A nanobody against an archaeal SCP2 domain

The nanobody covers a surface near the C-terminal end of an archaeal SCP2 domain-containing protein. Two helical stretches there offer mostly hydrophobic side chains, and between them run a short strand and its connecting loops, which carry exposed backbone and basic residues.

The target sequence: MIMEDEAERLLMVAVEKFHARVEEDKKLKEAVEGMNKEIRIQFRDDGSWGLTLSCGRLSPPRRAEDEGDITVITDTETLKGILDEELNPIVAYVRGRIKVRGKVEDLLALKALLK

The starting nanobody: DVQLVESGGGLVQAGGSLRVSCAASGRTSYILAMGWFRQAPGKEREFVAAIDLIIDSTYYADSVKGRFTISRDSAKNTVYLQMNSLKPEDTAVYYCAADDAGSLPDLQEGKDVDYWGQGTQVTVSS

Here is the predicted structure of the unmutated complex.
């Protein structure tokens, strides 16, 4: 069955990559296992989505309009480029294609995911 | 909320040095970037320097590169601007700025800056 929402598809891929990355990196696993955070992904060209990070795992994406603990503001083209490994996420951040909100310590823990 | 308090401004001779500091208090755990802007009389506020607290990178306006150094002390929530080889055209009110929405281009342009200090006067005499 074809998914009709590109944003949802991209987020599902991101969740899969997160879980794979956590399994291969003990330091990242330790950093995220203690986190209990509501993550929001706001797409400039779509809408807002939510993920729950708990016990080292991300939930499937769902529509969410509340602020959450950590917010990422971007667009689907940027996320796709990152997931396809055509765009470096740090470069995207520096160029303003990604904005983030949250406590610095949480963002630093998740930055390790971007290696 | 966050309060930013600048200090260390003053009068200095051309070629001299001065260090200004900005102490942040309040809800500081969400500050992702801090920087310095300046405004000379009759001119628009312009970017001077910034430090990104997530990727630990520093950025400078071309007019101050090599002369000014931004640094921070995370234990004190304080950012410093060391100004060397000062010129009369560096005379301005220097403002501390902070952003909790991690967009470095917006901070460099002075757009959507979440917090501003009251400013500290730096005067460079010929």
């Amino acid at each position: 069955m074809i998914m009709e929402d590109e944003a949802e598809r991209l987020l599902m891929v991101a969740v899969e990559k997160f879980h794979a990355r956590v399994e291969e990196d003990k330091k990242l696993k330790e950093a995220v296992e203690g986190m209990n955070k509501e993550i929001r992904i706001q797409f400039r060209d779509d809408g807002s989505w939510g993920l729950t990070l708990s016990c080292g795992r991300l939930s499937p994406p769902r529509r969410a309009e509340d602020e959450g603990d950590i917010t990422v503001i971007t667009d689907t083209e940027t996320l796709k480029g990152i997931l396809d490994e055509e765009l470096n996420p740090i470069v995207a951040y520096v160029r303003g294609r990604i904005k983030v909100r949250g406590k610095v310590e949480d963002l630093l823990a998740l930055k390790a995911l971007l290696k | 909320d966050v309060q930013l308090v600048e200090s260390g401004g003053g009068l200095v001779q051309a070629g001299g040095s001065l260090r200004v500091s900005c102490a942040a208090s309040g809800r500081t755990s969400y500050i992702l970037a801090m920087g310095w802007f300046r405004q000379a009389p009759g001119k628009e506020r312009e970017f001077v320097a910034a430090i990104d607290l997530i990727i630990d990178s520093t950025y400078y306006a071309d007019s101050v590169k090599g002369r000014f150094t931004i640094s921070r002390d995370s234990a004190k929530n304080t950012v410093y601007l060391q100004m060397n080889s000062l010129k009369p055209e560096d005379t301005a009110v220097y403002y501390c700025a902070a952003d909790d929405a991690g967009s470095l281009p917006d901070l460099q342009e002075g757009k959507d800056v979440d917090y501003w200090g009251q400013g500290t006067q730096v005067t460079v005499s010929s």

Residues are numbered sequentially along each chain, without an antibody numbering scheme. The structures are computed, as is every verdict on whether a change helps, harms or preserves binding; nothing here is measured. Each variant is built on the working design, the best one so far, and compared with it.

The first variant changes the binder's isoleucine 54 to valine, isoleucine 55 to leucine and tyrosine 59 to glycine in CDR2, and glycine 102 to lysine in CDR3. It comes out far behind in the prediction. In the starting design, Ile54 rests on the target's Val104 and Leu107, with a backbone hydrogen bond to Lys111, while Ile55 lies against the target's Ile90 and Tyr93. The binder's Tyr59 only grazes target Val94, and its Gly102 makes a backbone-to-backbone hydrogen bond with target Val100. The variant cannot be placed reliably on the target, so no single change can be blamed.

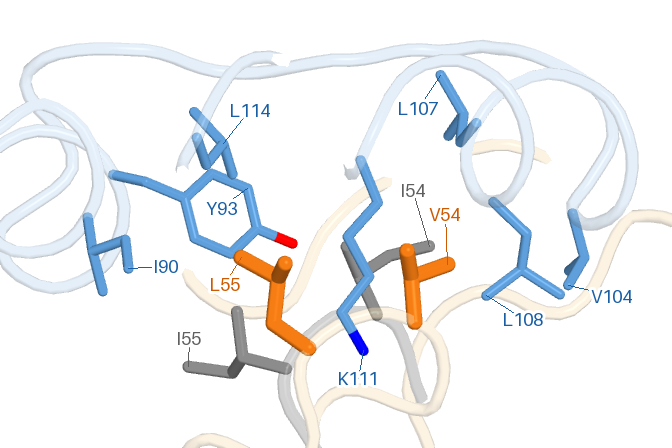
Isoleucine 54 to valine and isoleucine 55 to leucine near the target's Ile90, Tyr93, Val104 and Leu107, with old side chains in gray, new ones in orange and target residues in blue. The close-ups each come from a single predicted structure, whose polar contacts are dashed; the text follows the consensus of the predictions, so the two can differ.

With isoleucine 55 to tryptophan, predicted binding is reduced. The indole keeps the contacts with the target's Ile90 and Tyr93 and reaches on to Lys111 and Leu114. The binder's Ile54 picks up target Leu108, while its Ala101 loses target Arg101. The broader contact brings no benefit, perhaps because a compact aliphatic side chain fits these helices more comfortably.

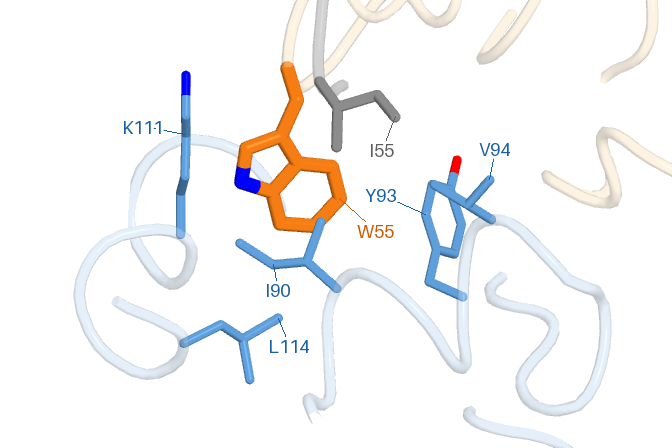
Isoleucine 55 to tryptophan, with the target's Ile90, Tyr93, Lys111 and Leu114.

Next come tyrosine 30 to glycine and leucine 32 to tyrosine in CDR1, with aspartate 100 to glutamate and glycine 102 to leucine in CDR3. Predicted binding is greatly reduced, and the model finds no dependable binding arrangement. Beforehand, Tyr30 covers the target's Gly102 and Lys103, Leu32 sits against its Val100, Val104 and Leu107, and Asp100 only brushes the strand. The binder's Gly102 is replaced here as in the first variant, and a side chain might obstruct its close backbone approach, but the accompanying changes leave that unproven.

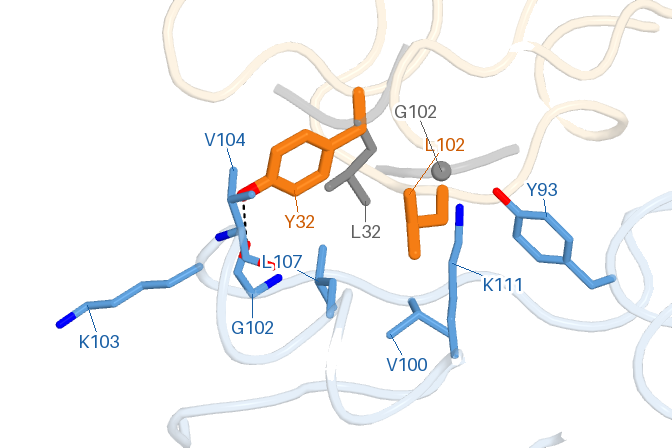
Leucine 32 to tyrosine and glycine 102 to leucine, with the target's Tyr93, Val100, Val104 and Leu107.

Aspartate 100 to threonine comes out ahead in the prediction and enters the working design. Both residues make only glancing contact with the target's Val100 and Arg101, and the binder's Ala101 actually loses its packing on that arginine. The contacts do not explain the gain. A neutral, beta-branched residue may suit the shape of CDR3 better.

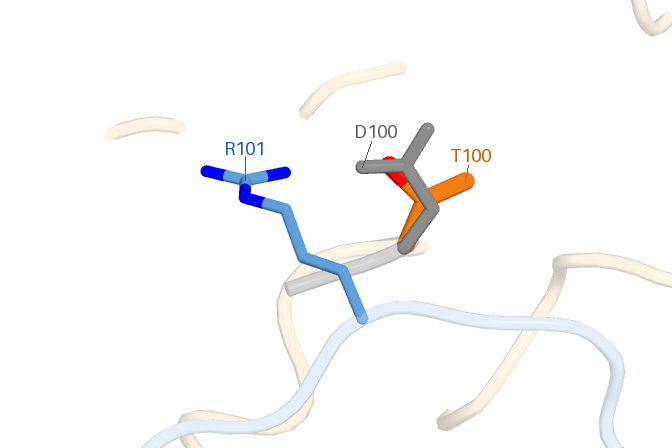
Aspartate 100 to threonine beside the target's Arg101.

Changing isoleucine 54 to tyrosine reduces predicted binding. The ring keeps target Leu107 and the backbone bond to Lys111 survives, but it gives up Val104 and spreads over Tyr93, Val100 and the Lys111 side chain. A flat, partly polar ring probably matches this hydrophobic patch less well than isoleucine does.

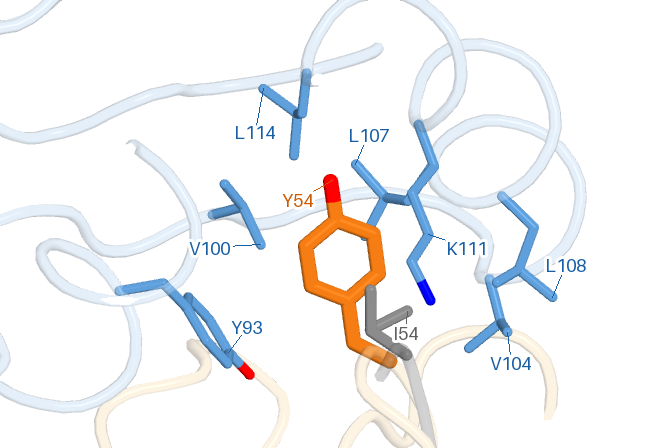
Isoleucine 54 to tyrosine among the target's Tyr93, Val100, Val104, Leu107 and Lys111.

Aspartate 52 to tryptophan, in CDR2, falls far behind in the prediction. The aspartate both lies against the target's Tyr93 and hydrogen-bonds to it, whereas the tryptophan keeps only the packing. A new salt bridge between the binder's Asp112 and the target's Lys99 does not compensate. The lost hydrogen bond and the added bulk are both plausible causes.

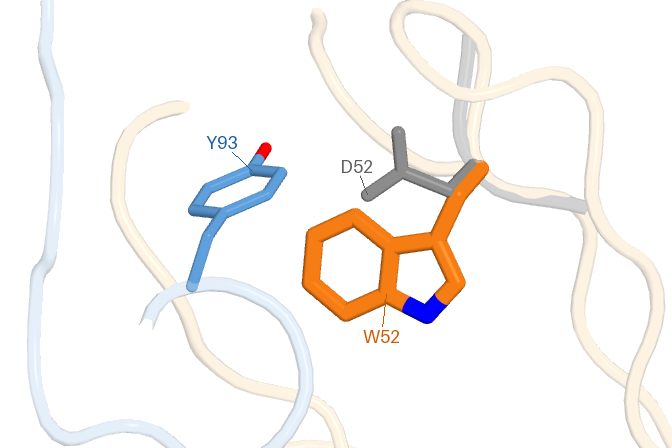
Aspartate 52 to tryptophan next to the target's Tyr93.

For isoleucine 54 to alanine, predicted binding is sharply reduced. The methyl group touches the target's Tyr93, but the packing on Val104 and Leu107 and the backbone bond to Lys111 all go. The bond between binder Gly102 and target Val100, which comes and goes among these models, reappears without rescuing the variant. Together with the tyrosine result, this suggests that position 54 needs enough hydrocarbon to fill the patch, in a suitable shape.

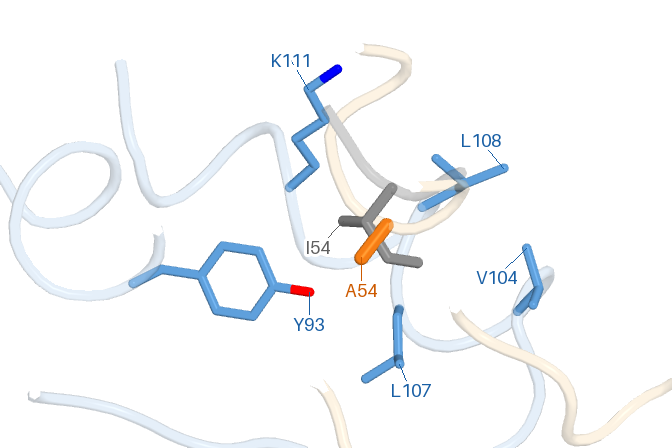
Isoleucine 54 to alanine, with the target's Tyr93, Val104, Leu107 and Lys111.

Serine 29 to arginine, in CDR1, leaves predicted binding essentially unchanged, and the serine stays. This position bonds to the target's Val104 backbone through its own backbone, which arginine does equally well. The new positive charge lies near target Lys103, and the binder's Leu32 slips off Val104, with no evident net cost.

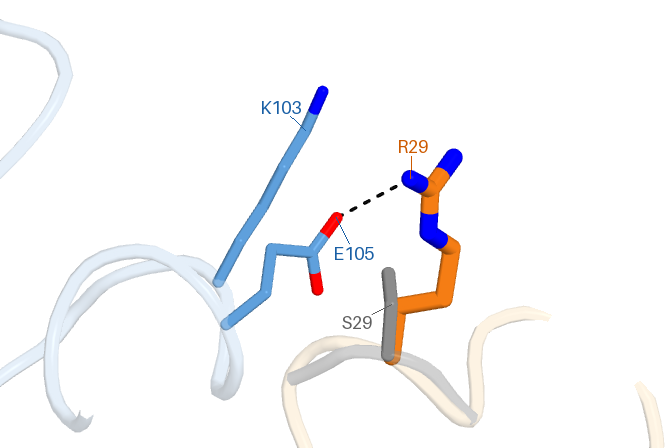
Serine 29 to arginine near the target's Lys103 and Glu105.

With alanine 101 to leucine, predicted binding is improved, and the change is carried forward. The alanine hardly reaches the target's strand, whereas the leucine lies against Lys99 and Arg101. Both have long aliphatic stems beneath their charged tips, and covering these is a likely source of the gain. The bond from binder Gly102 to target Val100 is also restored, although the binder's Ile54 loses target Leu107.

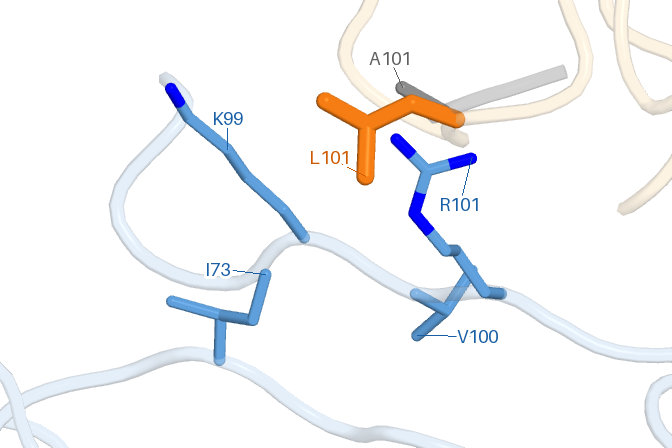
Alanine 101 to leucine, with the target's Lys99, Val100 and Arg101.

The next variant alters CDR3 with aspartate 99 to threonine, aspartate 106 to glutamate, glutamine 108 to methionine and valine 113 to isoleucine. It comes out ahead in the prediction and becomes the working design. Only position 106 has a steady contact with the target, and glutamate keeps the salt bridge that aspartate makes with Lys99. The binder's Leu101 stops packing on that lysine. The contacts offer no clear explanation, and the credit cannot be divided among the changes.

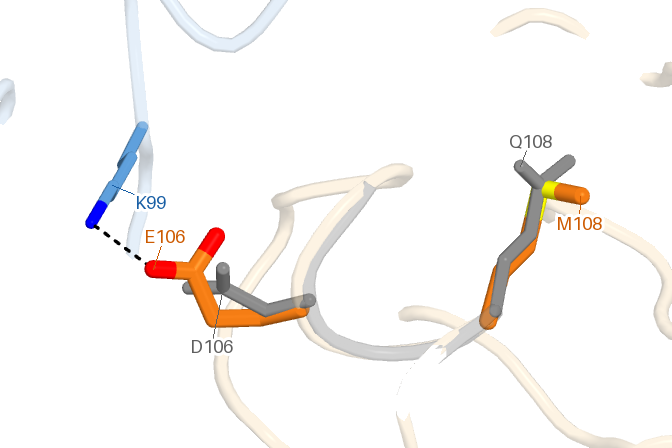
Aspartate 106 to glutamate and glutamine 108 to methionine, with the target's Lys99.

Combining tyrosine 30 to serine, aspartate 52 to leucine, isoleucine 54 to leucine and isoleucine 55 to valine reduces predicted binding. Ser30 scarcely reaches the target loop that the tyrosine covers, and Leu52 trades both the hydrogen bond and the packing with target Tyr93 for contact with Val94. Position 54, by now resting on target Tyr93, adds Leu107 and Leu108 as leucine, while Val55 keeps the isoleucine's partners. The binder's Tyr59 and Leu101 also gain packing. The missing bond to Tyr93 is a reasonable suspect, though it is not isolated here.

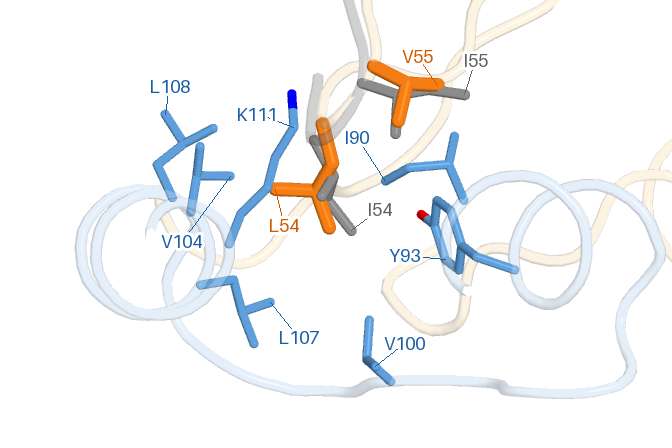
Isoleucine 54 to leucine and isoleucine 55 to valine, with the target's Ile90, Tyr93, Leu107 and Leu108.

Tyrosine 30 to serine on its own comes out about level in the prediction and is not retained. Packing on the target's Gly102 and Lys103 fades to a light touch, while the binder's Leu104 gains contact with target Tyr93. The ring seems dispensable, which points to the CDR2 changes as the source of the previous variant's loss.

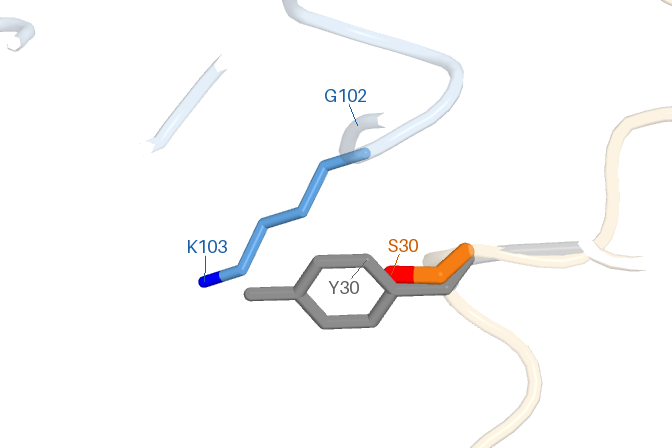
Tyrosine 30 to serine beside the target's Gly102 and Lys103.

Another variant brings together tyrosine 30 to glutamate, isoleucine 31 to valine, isoleucine 54 to serine and glycine 102 to proline. It ends up far behind in the prediction. Glu30 only skims the target's loop, and position 31 remains marginal. Ser54 touches target Leu107 but loses Tyr93 and the backbone bond to Lys111. Proline has no amide hydrogen and restricts the backbone, and with it the bond to target Val100 disappears. The binder's Pro105 also leaves target Gly96. The changes at 54 and 102 are both credible causes.

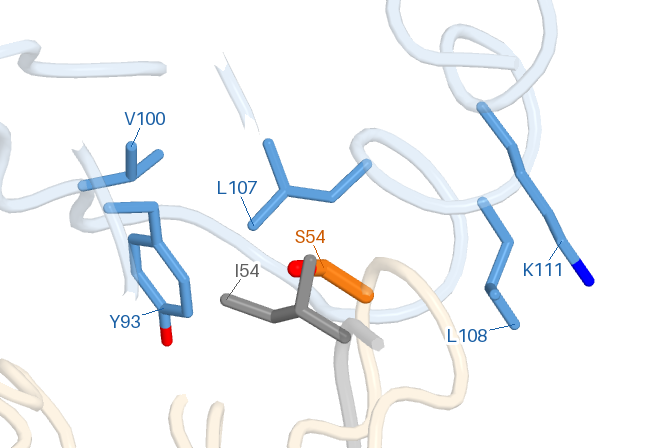
Isoleucine 54 to serine, with the target's Tyr93, Leu107 and Lys111.

With serine 29 to proline, aspartate 52 to asparagine, leucine 53 to asparagine and leucine 101 to threonine, predicted binding is reduced. Pro29 keeps the backbone bond to target Val104, Asn52 still bonds to and packs on target Tyr93, and position 53 remains peripheral. Thr101 stays against target Arg101 and adds a backbone hydrogen bond to Tyr93, and the binder's Ile54 regains target Val104 and Leu107. However, the binder's Leu32 loses target Arg101, and its Gly102 loses the bond to Val100. A looser hold on the strand may be responsible, but no one change can be singled out.

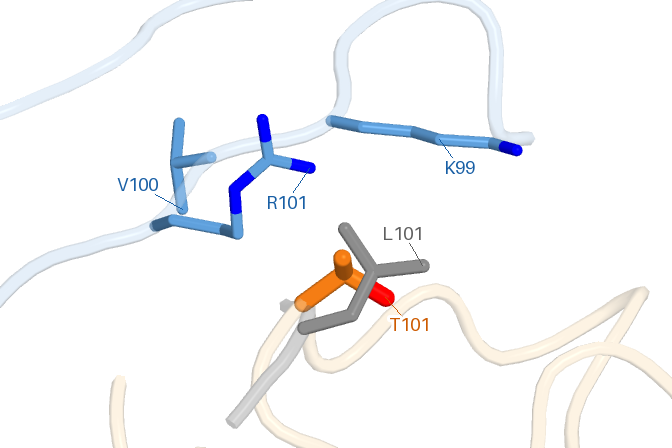
Leucine 101 to threonine, with the target's Lys99, Val100 and Arg101.

Tyrosine 30 to histidine makes no appreciable difference to predicted binding, and the tyrosine remains. The smaller ring covers the same target residues, Gly102 and Lys103, consistent with a tolerant position.

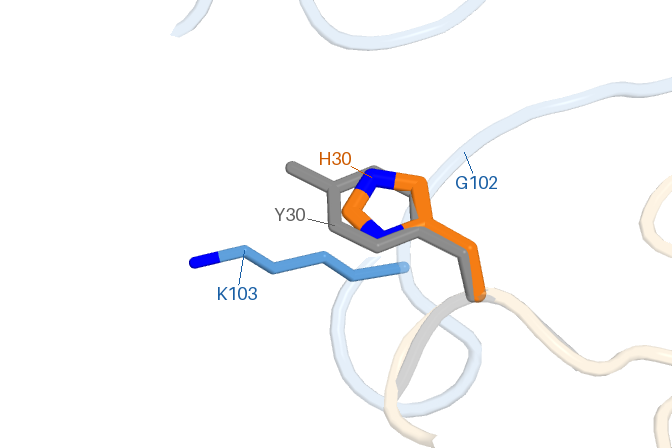
Tyrosine 30 to histidine against the target's Gly102 and Lys103.

The best design overall carries aspartate 99 to threonine, aspartate 100 to threonine, alanine 101 to leucine, aspartate 106 to glutamate, glutamine 108 to methionine and valine 113 to isoleucine, all in CDR3. It comes out far ahead of the start in the prediction, with a confidently modelled interface in which Thr100 now hydrogen-bonds to the target's Arg101.

Its sequence: DVQLVESGGGLVQAGGSLRVSCAASGRTSYILAMGWFRQAPGKEREFVAAIDLIIDSTYYADSVKGRFTISRDSAKNTVYLQMNSLKPEDTAVYYCAATTLGSLPELMEGKDIDYWGQGTQVTVSS

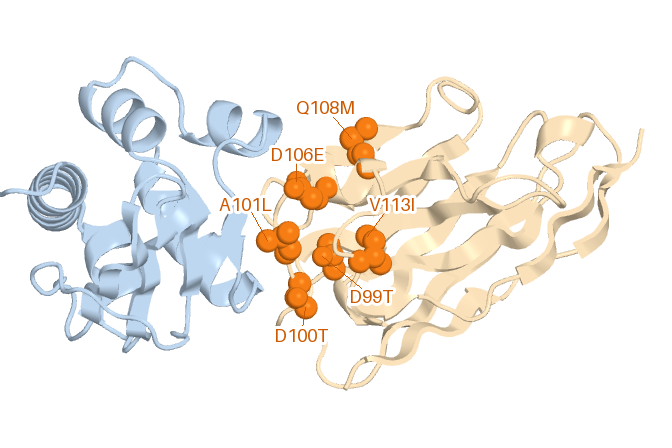
The final complex, with the target in pale blue, the binder in pale orange and side chains that differ from the start as orange spheres.

Against the target's helices, the predictions favor medium-sized aliphatic side chains: isoleucine at binder positions 54 and 55, beside Ile90 and Tyr93, and leucine at 32, on Val104 and Leu107, though the latter is never changed alone. They also favor keeping the binder's Asp52 bonded to target Tyr93. Along the strand, they favor threonine at 100 and leucine at 101 against target Arg101, with an acidic residue at 106 paired with Lys99. Glycine at binder position 102 is the cautious choice for the backbone bond to Val100, since every variant replacing it falls far behind, always alongside other changes. Binder positions 29 and 30 allow some latitude. What the predictions argue against is bulky aromatic residues at 52, 54 and 55, and a very small side chain at 54.